Scientist: How does an antibody grip a surface where charged and polar side chains sit among hydrophobic ones, across both helices and loops? That is the problem at this site on malonate decarboxylase acyl carrier protein from Pseudomonadota.

The target sequence: MALHQISHHFSGKSDRTSLPQTVHCGIVGSGDLEVLLEPKDLAGGIDISICTPVTGFDAIWEIVLTRFLDNGPLGDMQVSINDNNATPAVVALRLQQALQQAMPGENHHE

The starting antibody Fv: VH: EVQLVESGGGLVQPGGSLRLSCAASGFTFILDDIHWVRQSPGKGLEWVARIFLIANYKRYADSVKGRFTISADTSKNTAYLQMNSLRAEDTAIYYCSRVGFDGFGELDYWGQGTLVTVSS VL: DIQMTQSPILLSASVGDRVTITCRASQDIESRLAWYQQRTNGSPRLLIYSASSLQSGVPSRFSGSRSGTDFTLTISSLQPEDIADYYCQQYYSLSYTFGAGTKVEIK

Co-folded model of the target and the binder:
Amino acid sequence: MALHQISHHFSGKSDRTSLPQTVHCGIVGSGDLEVLLEPKDLAGGIDISICTPVTGFDAIWEIVLTRFLDNGPLGDMQVSINDNNATPAVVALRLQQALQQAMPGENHHE
Amino acid sequence: EVQLVESGGGLVQPGGSLRLSCAASGFTFILDDIHWVRQSPGKGLEWVARIFLIANYKRYADSVKGRFTISADTSKNTAYLQMNSLRAEDTAIYYCSRVGFDGFGELDYWGQGTLVTVSS
Amino acid sequence: DIQMTQSPILLSASVGDRVTITCRASQDIESRLAWYQQRTNGSPRLLIYSASSLQSGVPSRFSGSRSGTDFTLTISSLQPEDIADYYCQQYYSLSYTFGAGTKVEIK
């Protein structure tokens, strides 16, 4: 089974917070994915690299990445994703966890 | 069909509180953003708040920050706007709107609005 | 914050006229701009997204364009049902802002 690379870039937004430190989230297992966020000077932008065994779902990746990253509060980061057949629900969960780990105070609105 | 229905508007005195509801149907609430946008009599549209539920992310206009709180109950497919310390300038029709799961930030569906009047 | 300067405030035109509404962003927002129509007693309705993409169900007489930070909504042949207020809105920032609106009426 061949692994496929998907690369994507979101340009800077004026009100993003720069990623302050490396964040690692998730595990490599069947139906799961691993997310790594690393600080990178991109003028508020985001670079994304995805390694996945799944083909034909590039549009779905774009939708999910847009919802969590382009519309999210963080920038100046490299996002690396190692996917092992995660469902969209698991992708959303792992991205949510990564954002929560990276965002001091924002994710504690209980 | 995608449908958004606002409720909870009414007359309230300055300094008072109100909670608006936005009941959603016809889409998966988890993947979409819900926004509140208000329109004052004789004025244009003003964005108020957003919630990106799956990321537990919230943003507010500077004019309401600290006074308004957006939230959601996924079991009821409903978003809320808790409005505290209300002022006369908060008088407006409040719309609930969304960014669809395939959207890039545009507000593609709007409810019919609910009127909030803040007056002595 | 990003200011959206919309003009004109009021536009009077005849049925069949070509109508142009402009919106200027205070900074580069790429093409992250939407246009909305609001008829009297109605809710806003999305017309154009990404500066020039026509929303499904919107008549083809509506079009949008971008030149740098200047954005234009055009109605190629004004119809009576196009009497409404029109708003531009940026979604480049996570905190959205709208133009002040343009009222379009038939003279």

Colleague: All the structures and binding effects here are computed, not measured. H: and L: mark the binder's heavy and light chains, and target residues have no prefix. Numbering runs sequentially along each chain.

Scientist: With the starting design as the baseline, what happens with L:E30->W in CDR-L1 and L:L94->K in CDR-L3?

Colleague: The predicted effect is strongly negative. In the baseline, L:E30 hydrogen-bonds to S11, while L:L94 rests against D15, N71, G72 and P73 and bonds to D15 through its backbone. The variant has no reliable pose, and neither replacement can be singled out.

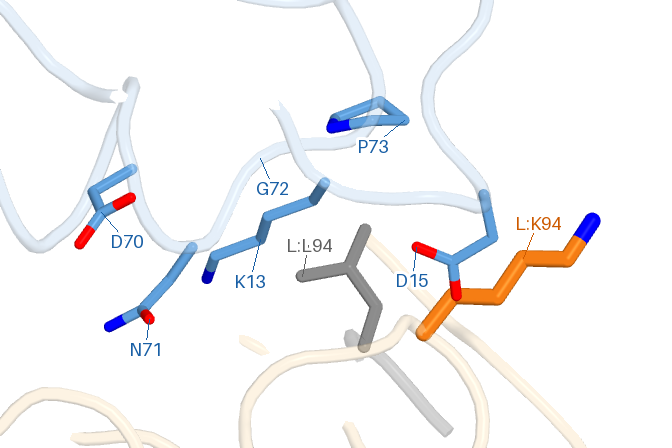
L:L94->K near K13, D15, D70, N71, G72 and P73, overlaid on the baseline pose, with the old side chain gray, the new one orange and target residues blue. Only one of the repeated predictions is pictured each time, with dashes for its possible hydrogen bonds; the description keeps to bonds found in a majority of the models.

Scientist: What about H:R50->S in CDR-H2?

Colleague: That variant is far less likely to bind, by the model, and cannot be placed with confidence. H:R50 only grazes N71, so its contacts don't explain the loss. It may support the surrounding loops.

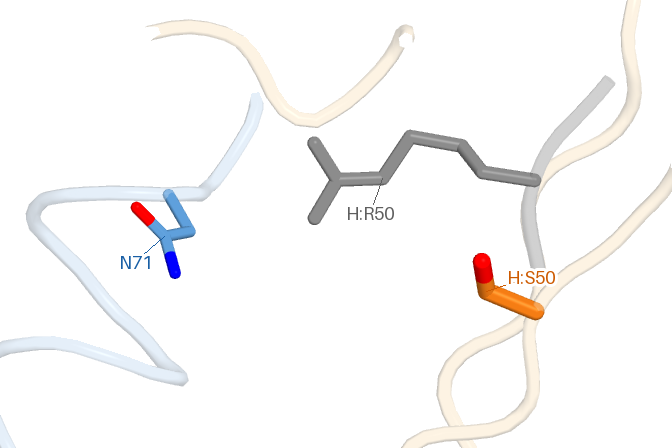
H:R50->S beside target N71.

Scientist: And H:K58->L in CDR-H2 with L:R32->D in CDR-L1?

Colleague: The pair has a large negative predicted effect. H:K58 lies against H109, and L:R32 forms a salt bridge with D70 despite the nearby positive K13. Aspartate might repel D70, but with two changes and no dependable pose, that is conjecture.

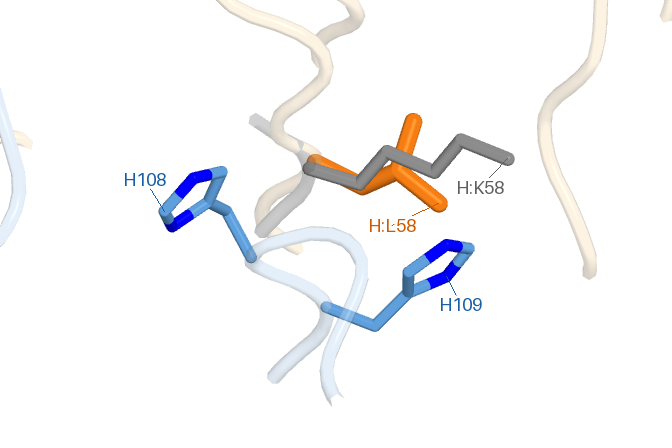
H:K58->L with target H108 and H109.

Scientist: What does H:F52->D do in CDR-H2?

Colleague: It makes the design more likely to bind, by the model, and this becomes the baseline. The phenylalanine has no consistent partner, whereas aspartate forms a salt bridge with helical R67, as H:D33 loses its own. The H:L53 backbone gains a hydrogen bond to Q96, H:I54 meets R67 and H:A55 meets P73. The benefit may come from engaging more of the loop.

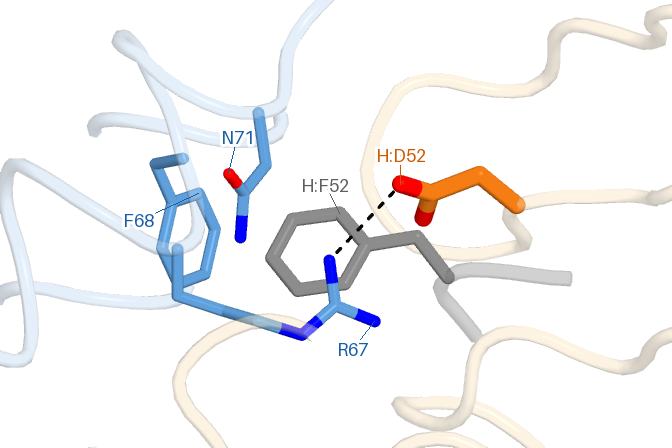
H:F52->D with target R67, F68 and N71.

Scientist: In the same loop, how do H:I54->L and H:Y57->W fare?

Colleague: Their predicted effect is positive, and both carry forward. H:L54 still rests on R67 and F68, though the backbone bonds to Q96 from this position and H:L53 disappear. H:W57 gives up tyrosine's hydrogen bond to the N71 backbone, keeps G72 and P73, and reaches M103. H:A55 moves from P73 to F68. The larger ring plausibly covers more nonpolar surface, but its contribution isn't isolated.

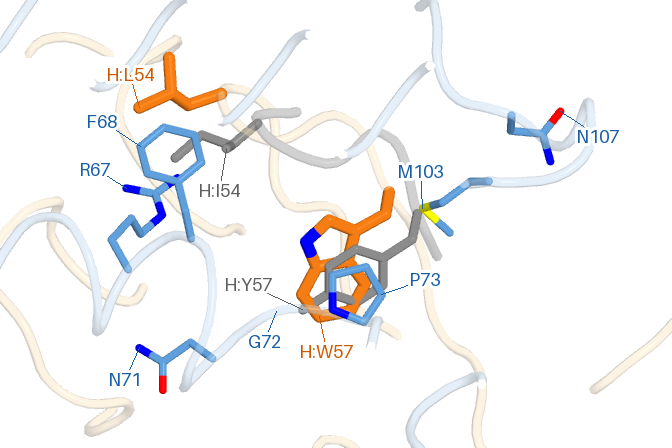
H:I54->L and H:Y57->W among target R67, F68, N71, G72, P73 and M103.

Scientist: Suppose CDR-H2 also takes H:I51->Y and H:A55->H?

Colleague: Binding becomes much less likely, by the model. H:I51 has no stable target contact, and the small H:A55 sits against F68. Bulkier residues could distort the loop or crowd the helix, though there is no trustworthy pose to show it.

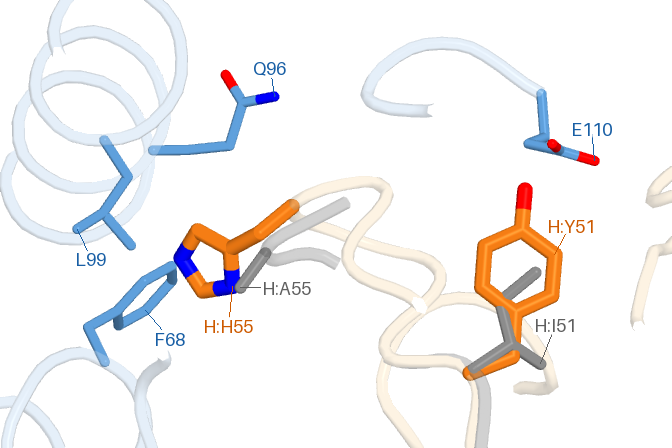
H:I51->Y and H:A55->H overlaid on the baseline pose, with target F68, Q96, L99 and E110.

Scientist: What about H:N56->G and H:K58->P, further along that loop?

Colleague: The predicted effect is sharply negative, and the pose becomes uncertain. In the baseline, H:N56 touches H108 and H:K58 touches E110, at the target's C-terminus. Glycine loosens a backbone and proline restricts it, so either might reshape the loop.

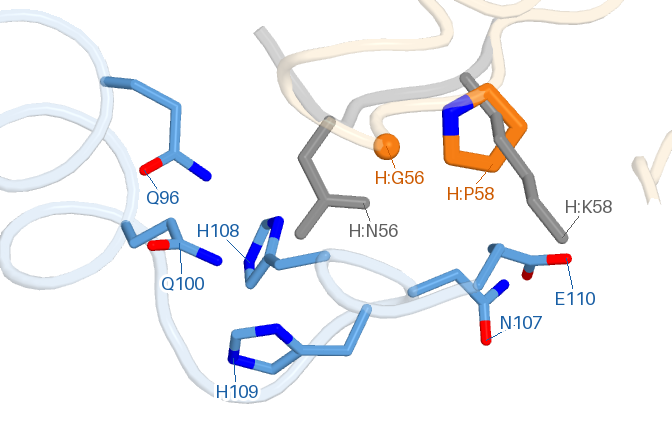
H:N56->G and H:K58->P overlaid on the baseline pose, with target Q96, Q100 and N107 through E110.

Scientist: And H:R50->Y together with L:S95->F in CDR-L3?

Colleague: This variant is far less likely to bind, by the model. The original residues offer a glancing contact with N71 and a backbone bond to D15, respectively. With both aromatics, no convincing pose emerges. The earlier serine result suggests that losing H:R50 could be enough, but L:F95 may contribute.

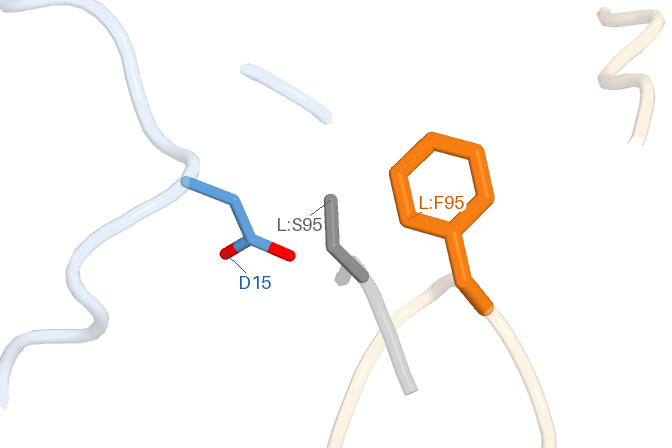
L:S95->F beside target D15.

Scientist: What happens with two aspartates, H:L54->D and L:S95->D?

Colleague: The predicted effect is negative. H:54 leaves R67 and F68 for Q96, and L:95 trades its backbone bond to D15 for a marginal touch. H:A55 loses F68, and light-chain bonds to S11 and G12 go, although H:G100 gains one to R67. Lost hydrophobic packing and an acid near D15 are both plausible costs.

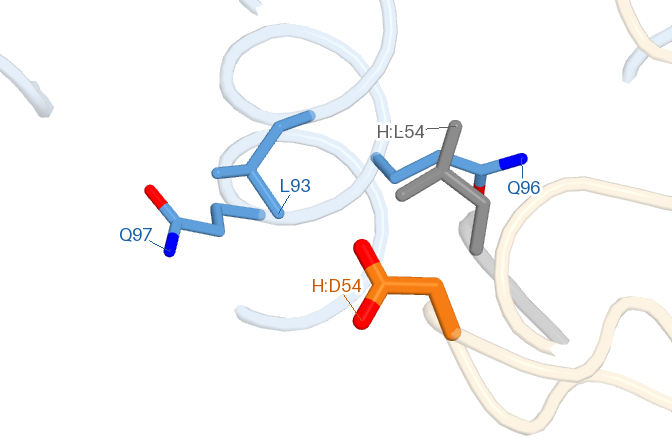
H:L54->D with target L93, Q96 and Q97, the baseline binder overlaid on the variant's pose.

Scientist: How does CDR-H3 respond to H:G100->I?

Colleague: The model makes binding much less likely. Glycine just brushes R67, isoleucine finds no steady partner, and L:S93 loses its hydrogen bond to D15. Those changes hardly explain so large an effect. Perhaps the loop needs glycine's small size or backbone freedom.

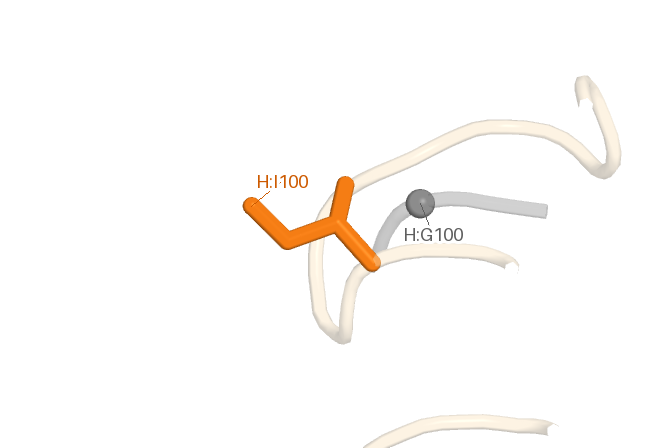
H:G100->I, with no target residue close enough to be drawn.

Scientist: And its neighbor H:F101->L, paired with L:S95->K?

Colleague: Together they have a strongly negative predicted effect. Either residue at H:101 only skims I63 and R67. L:K95 gains a salt bridge with D15, but the hydrogen bonds to D15 from L:S93 and the backbones of L:94 and L:95 vanish, and H:L54 loses R67. A new charge pair may be poor compensation for that network, though the two replacements aren't separated.

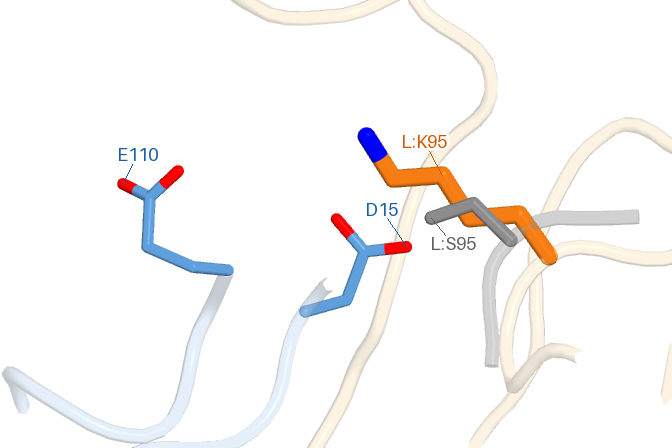
L:S95->K with target D15 and E110.

Scientist: What does L:R32->H do in CDR-L1?

Colleague: The variant is more likely to bind, by the model, and becomes the baseline. A hydrogen bond to D70 replaces the salt bridge, and a mostly neutral histidine probably eases repulsion from K13. The pose also shifts. H:L31 gains L93, H:D52 turns to Q96, and both, along with H:L54, give up interactions with R67. H:D33 recovers its salt bridge to that arginine.

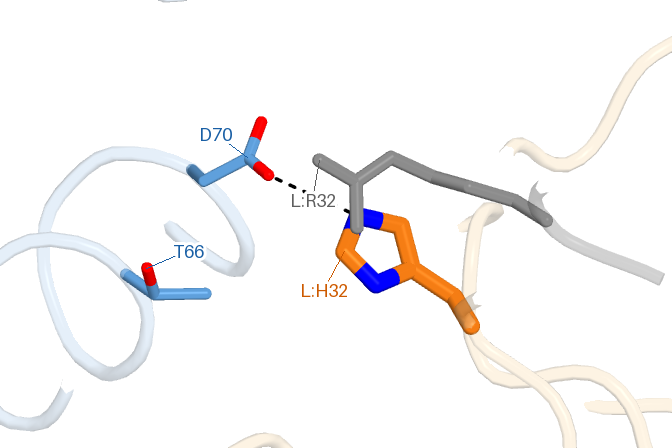
L:R32->H with target T66 and D70.

Scientist: From there, what about H:V99->F in CDR-H3 and L:L94->A?

Colleague: The predicted effect is large and negative, with no well-defined pose. H:V99 holds R67 through packing and a backbone bond, while L:L94 bonds to D15 and lies against R16, G72 and P73. Phenylalanine may crowd the first site, or alanine may underfill the second.

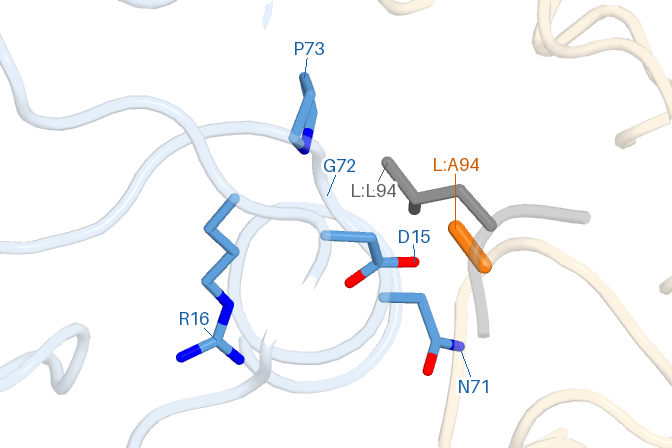
L:L94->A with target D15, R16, N71, G72 and P73.

Scientist: How about H:D33->E in CDR-H1 with H:D52->L?

Colleague: That pair has a positive predicted effect and joins the baseline. H:E33 keeps the packing and salt bridge with R67. H:L52 exchanges a hydrogen bond to Q96 for packing against F68 and Q96, and the H:L54 and H:A55 backbones now bond to Q96, while H:V99 loses its bond to R67. Since H:D52 no longer pairs with R67 after the shift, its charge may be dispensable, but the credit belongs to the two replacements together.

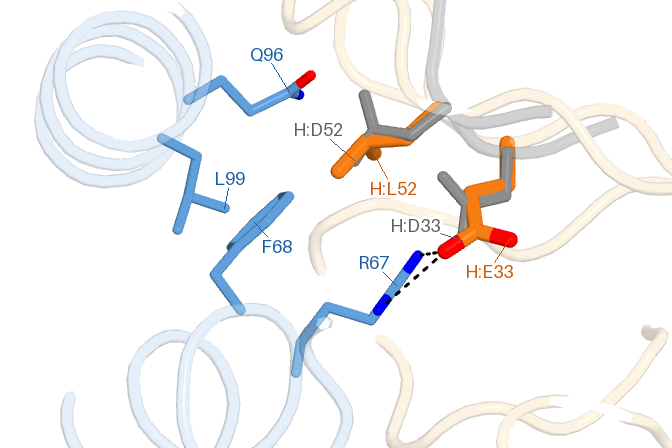
H:D33->E and H:D52->L with target R67, F68, Q96 and L99.

Scientist: What does L:L94->Q do alone?

Colleague: The predicted effect is about neutral, so the baseline keeps leucine. Glutamine retains the backbone bond to D15 and swaps packing on R16 and P73 for hydrogen bonds to the D15 and G72 backbones. L:Y92 switches its backbone bond from R16 to K13, and L:S93 loses its bond to D15. Gains and losses appear to cancel.

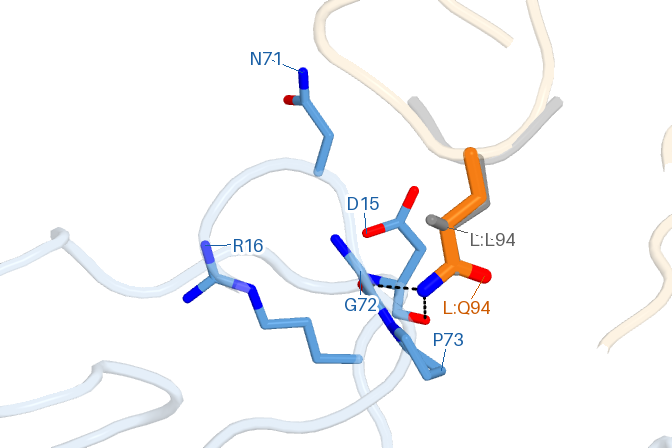
L:L94->Q with target D15, R16, N71, G72 and P73.

Scientist: And L:L94->T with H:L31->F in CDR-H1?

Colleague: By the model, that variant is far less likely to bind. H:F31 keeps L93 but lacks leucine's contact with A89 and its backbone bond to Q96. L:T94 adds a hydrogen bond to D15 but loses R16 and P73. New contacts elsewhere, including a salt bridge from H:K65 to E110, apparently don't compensate. Either replacement could be responsible.

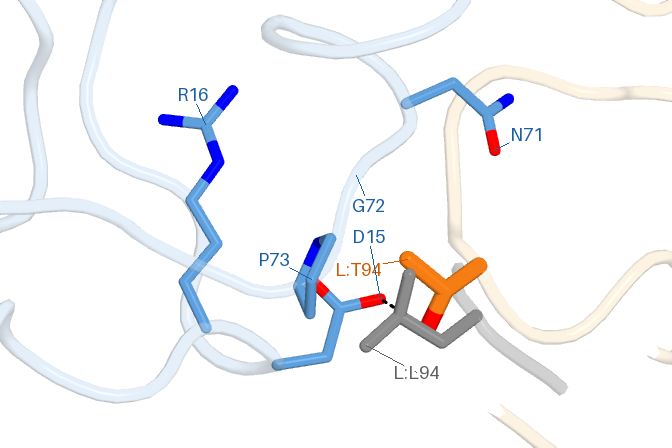
L:L94->T with target D15, R16, N71, G72 and P73.

Scientist: What about L:Y92->R in CDR-L3?

Colleague: Its predicted effect is negative. Tyrosine lies along K13, with a backbone bond to R16. Arginine moves that bond to K13 and forms a salt bridge with D70, but puts positive charge beside the lysine. L:L94 also trades R16 and P73 for N71. Repulsion and lost packing may outweigh the new bridge.

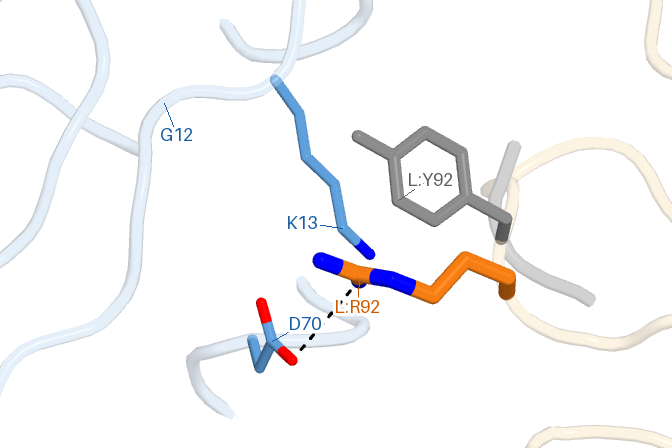
L:Y92->R with target G12, K13 and D70.

Scientist: Which design comes out best overall?

Colleague: The one carrying H:D33->E, H:F52->L, H:I54->L, H:Y57->W and L:R32->H. By the model, it is far more likely to bind than the start, and its interface is predicted with confidence.

Its sequence: VH: EVQLVESGGGLVQPGGSLRLSCAASGFTFILDEIHWVRQSPGKGLEWVARILLLANWKRYADSVKGRFTISADTSKNTAYLQMNSLRAEDTAIYYCSRVGFDGFGELDYWGQGTLVTVSS VL: DIQMTQSPILLSASVGDRVTITCRASQDIESHLAWYQQRTNGSPRLLIYSASSLQSGVPSRFSGSRSGTDFTLTISSLQPEDIADYYCQQYYSLSYTFGAGTKVEIK

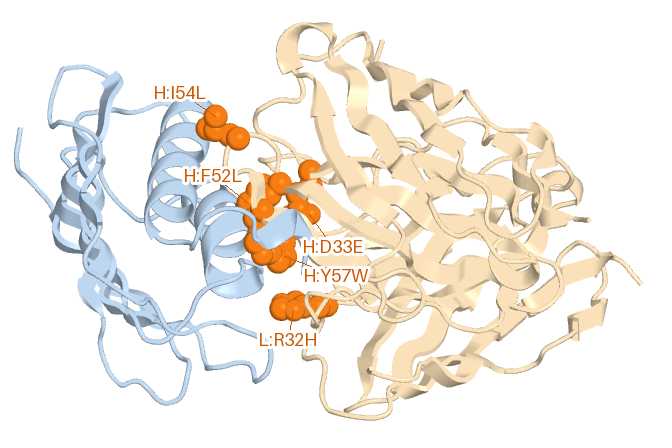
The whole final complex, with the target pale blue, the binder pale orange and side chains that differ from the start as orange spheres.

Scientist: So what does this target want from a binder?

Colleague: On the helices, the predictions favor an acid for R67, here H:E33, with hydrophobic residues around it. H:V99 lies against R67, and leucines at H:31, H:52 and H:54 cover F68, A89, L93 and Q96, with backbone bonds to Q96. Aromatics extend the patch: H:W57 on P73 and M103, H:F101 on F68, P88, A89 and A92, and H:F104 on I63 and T66.

On the light chain, they favor histidine at L:32 and tyrosine at L:92 over arginine, probably because K13 is close to both positions. They also favor keeping CDR-L3 hydrogen-bonded to D15, with leucine or glutamine at L:94.

They favor retaining H:R50 and H:G100 despite their sparse contacts. Extra bulk at H:31, H:51, H:55 or H:99, and replacements at H:58 or L:95, look unfavorable, though only in paired variants. They also argue against adding a salt bridge at the cost of existing hydrogen bonds or packing.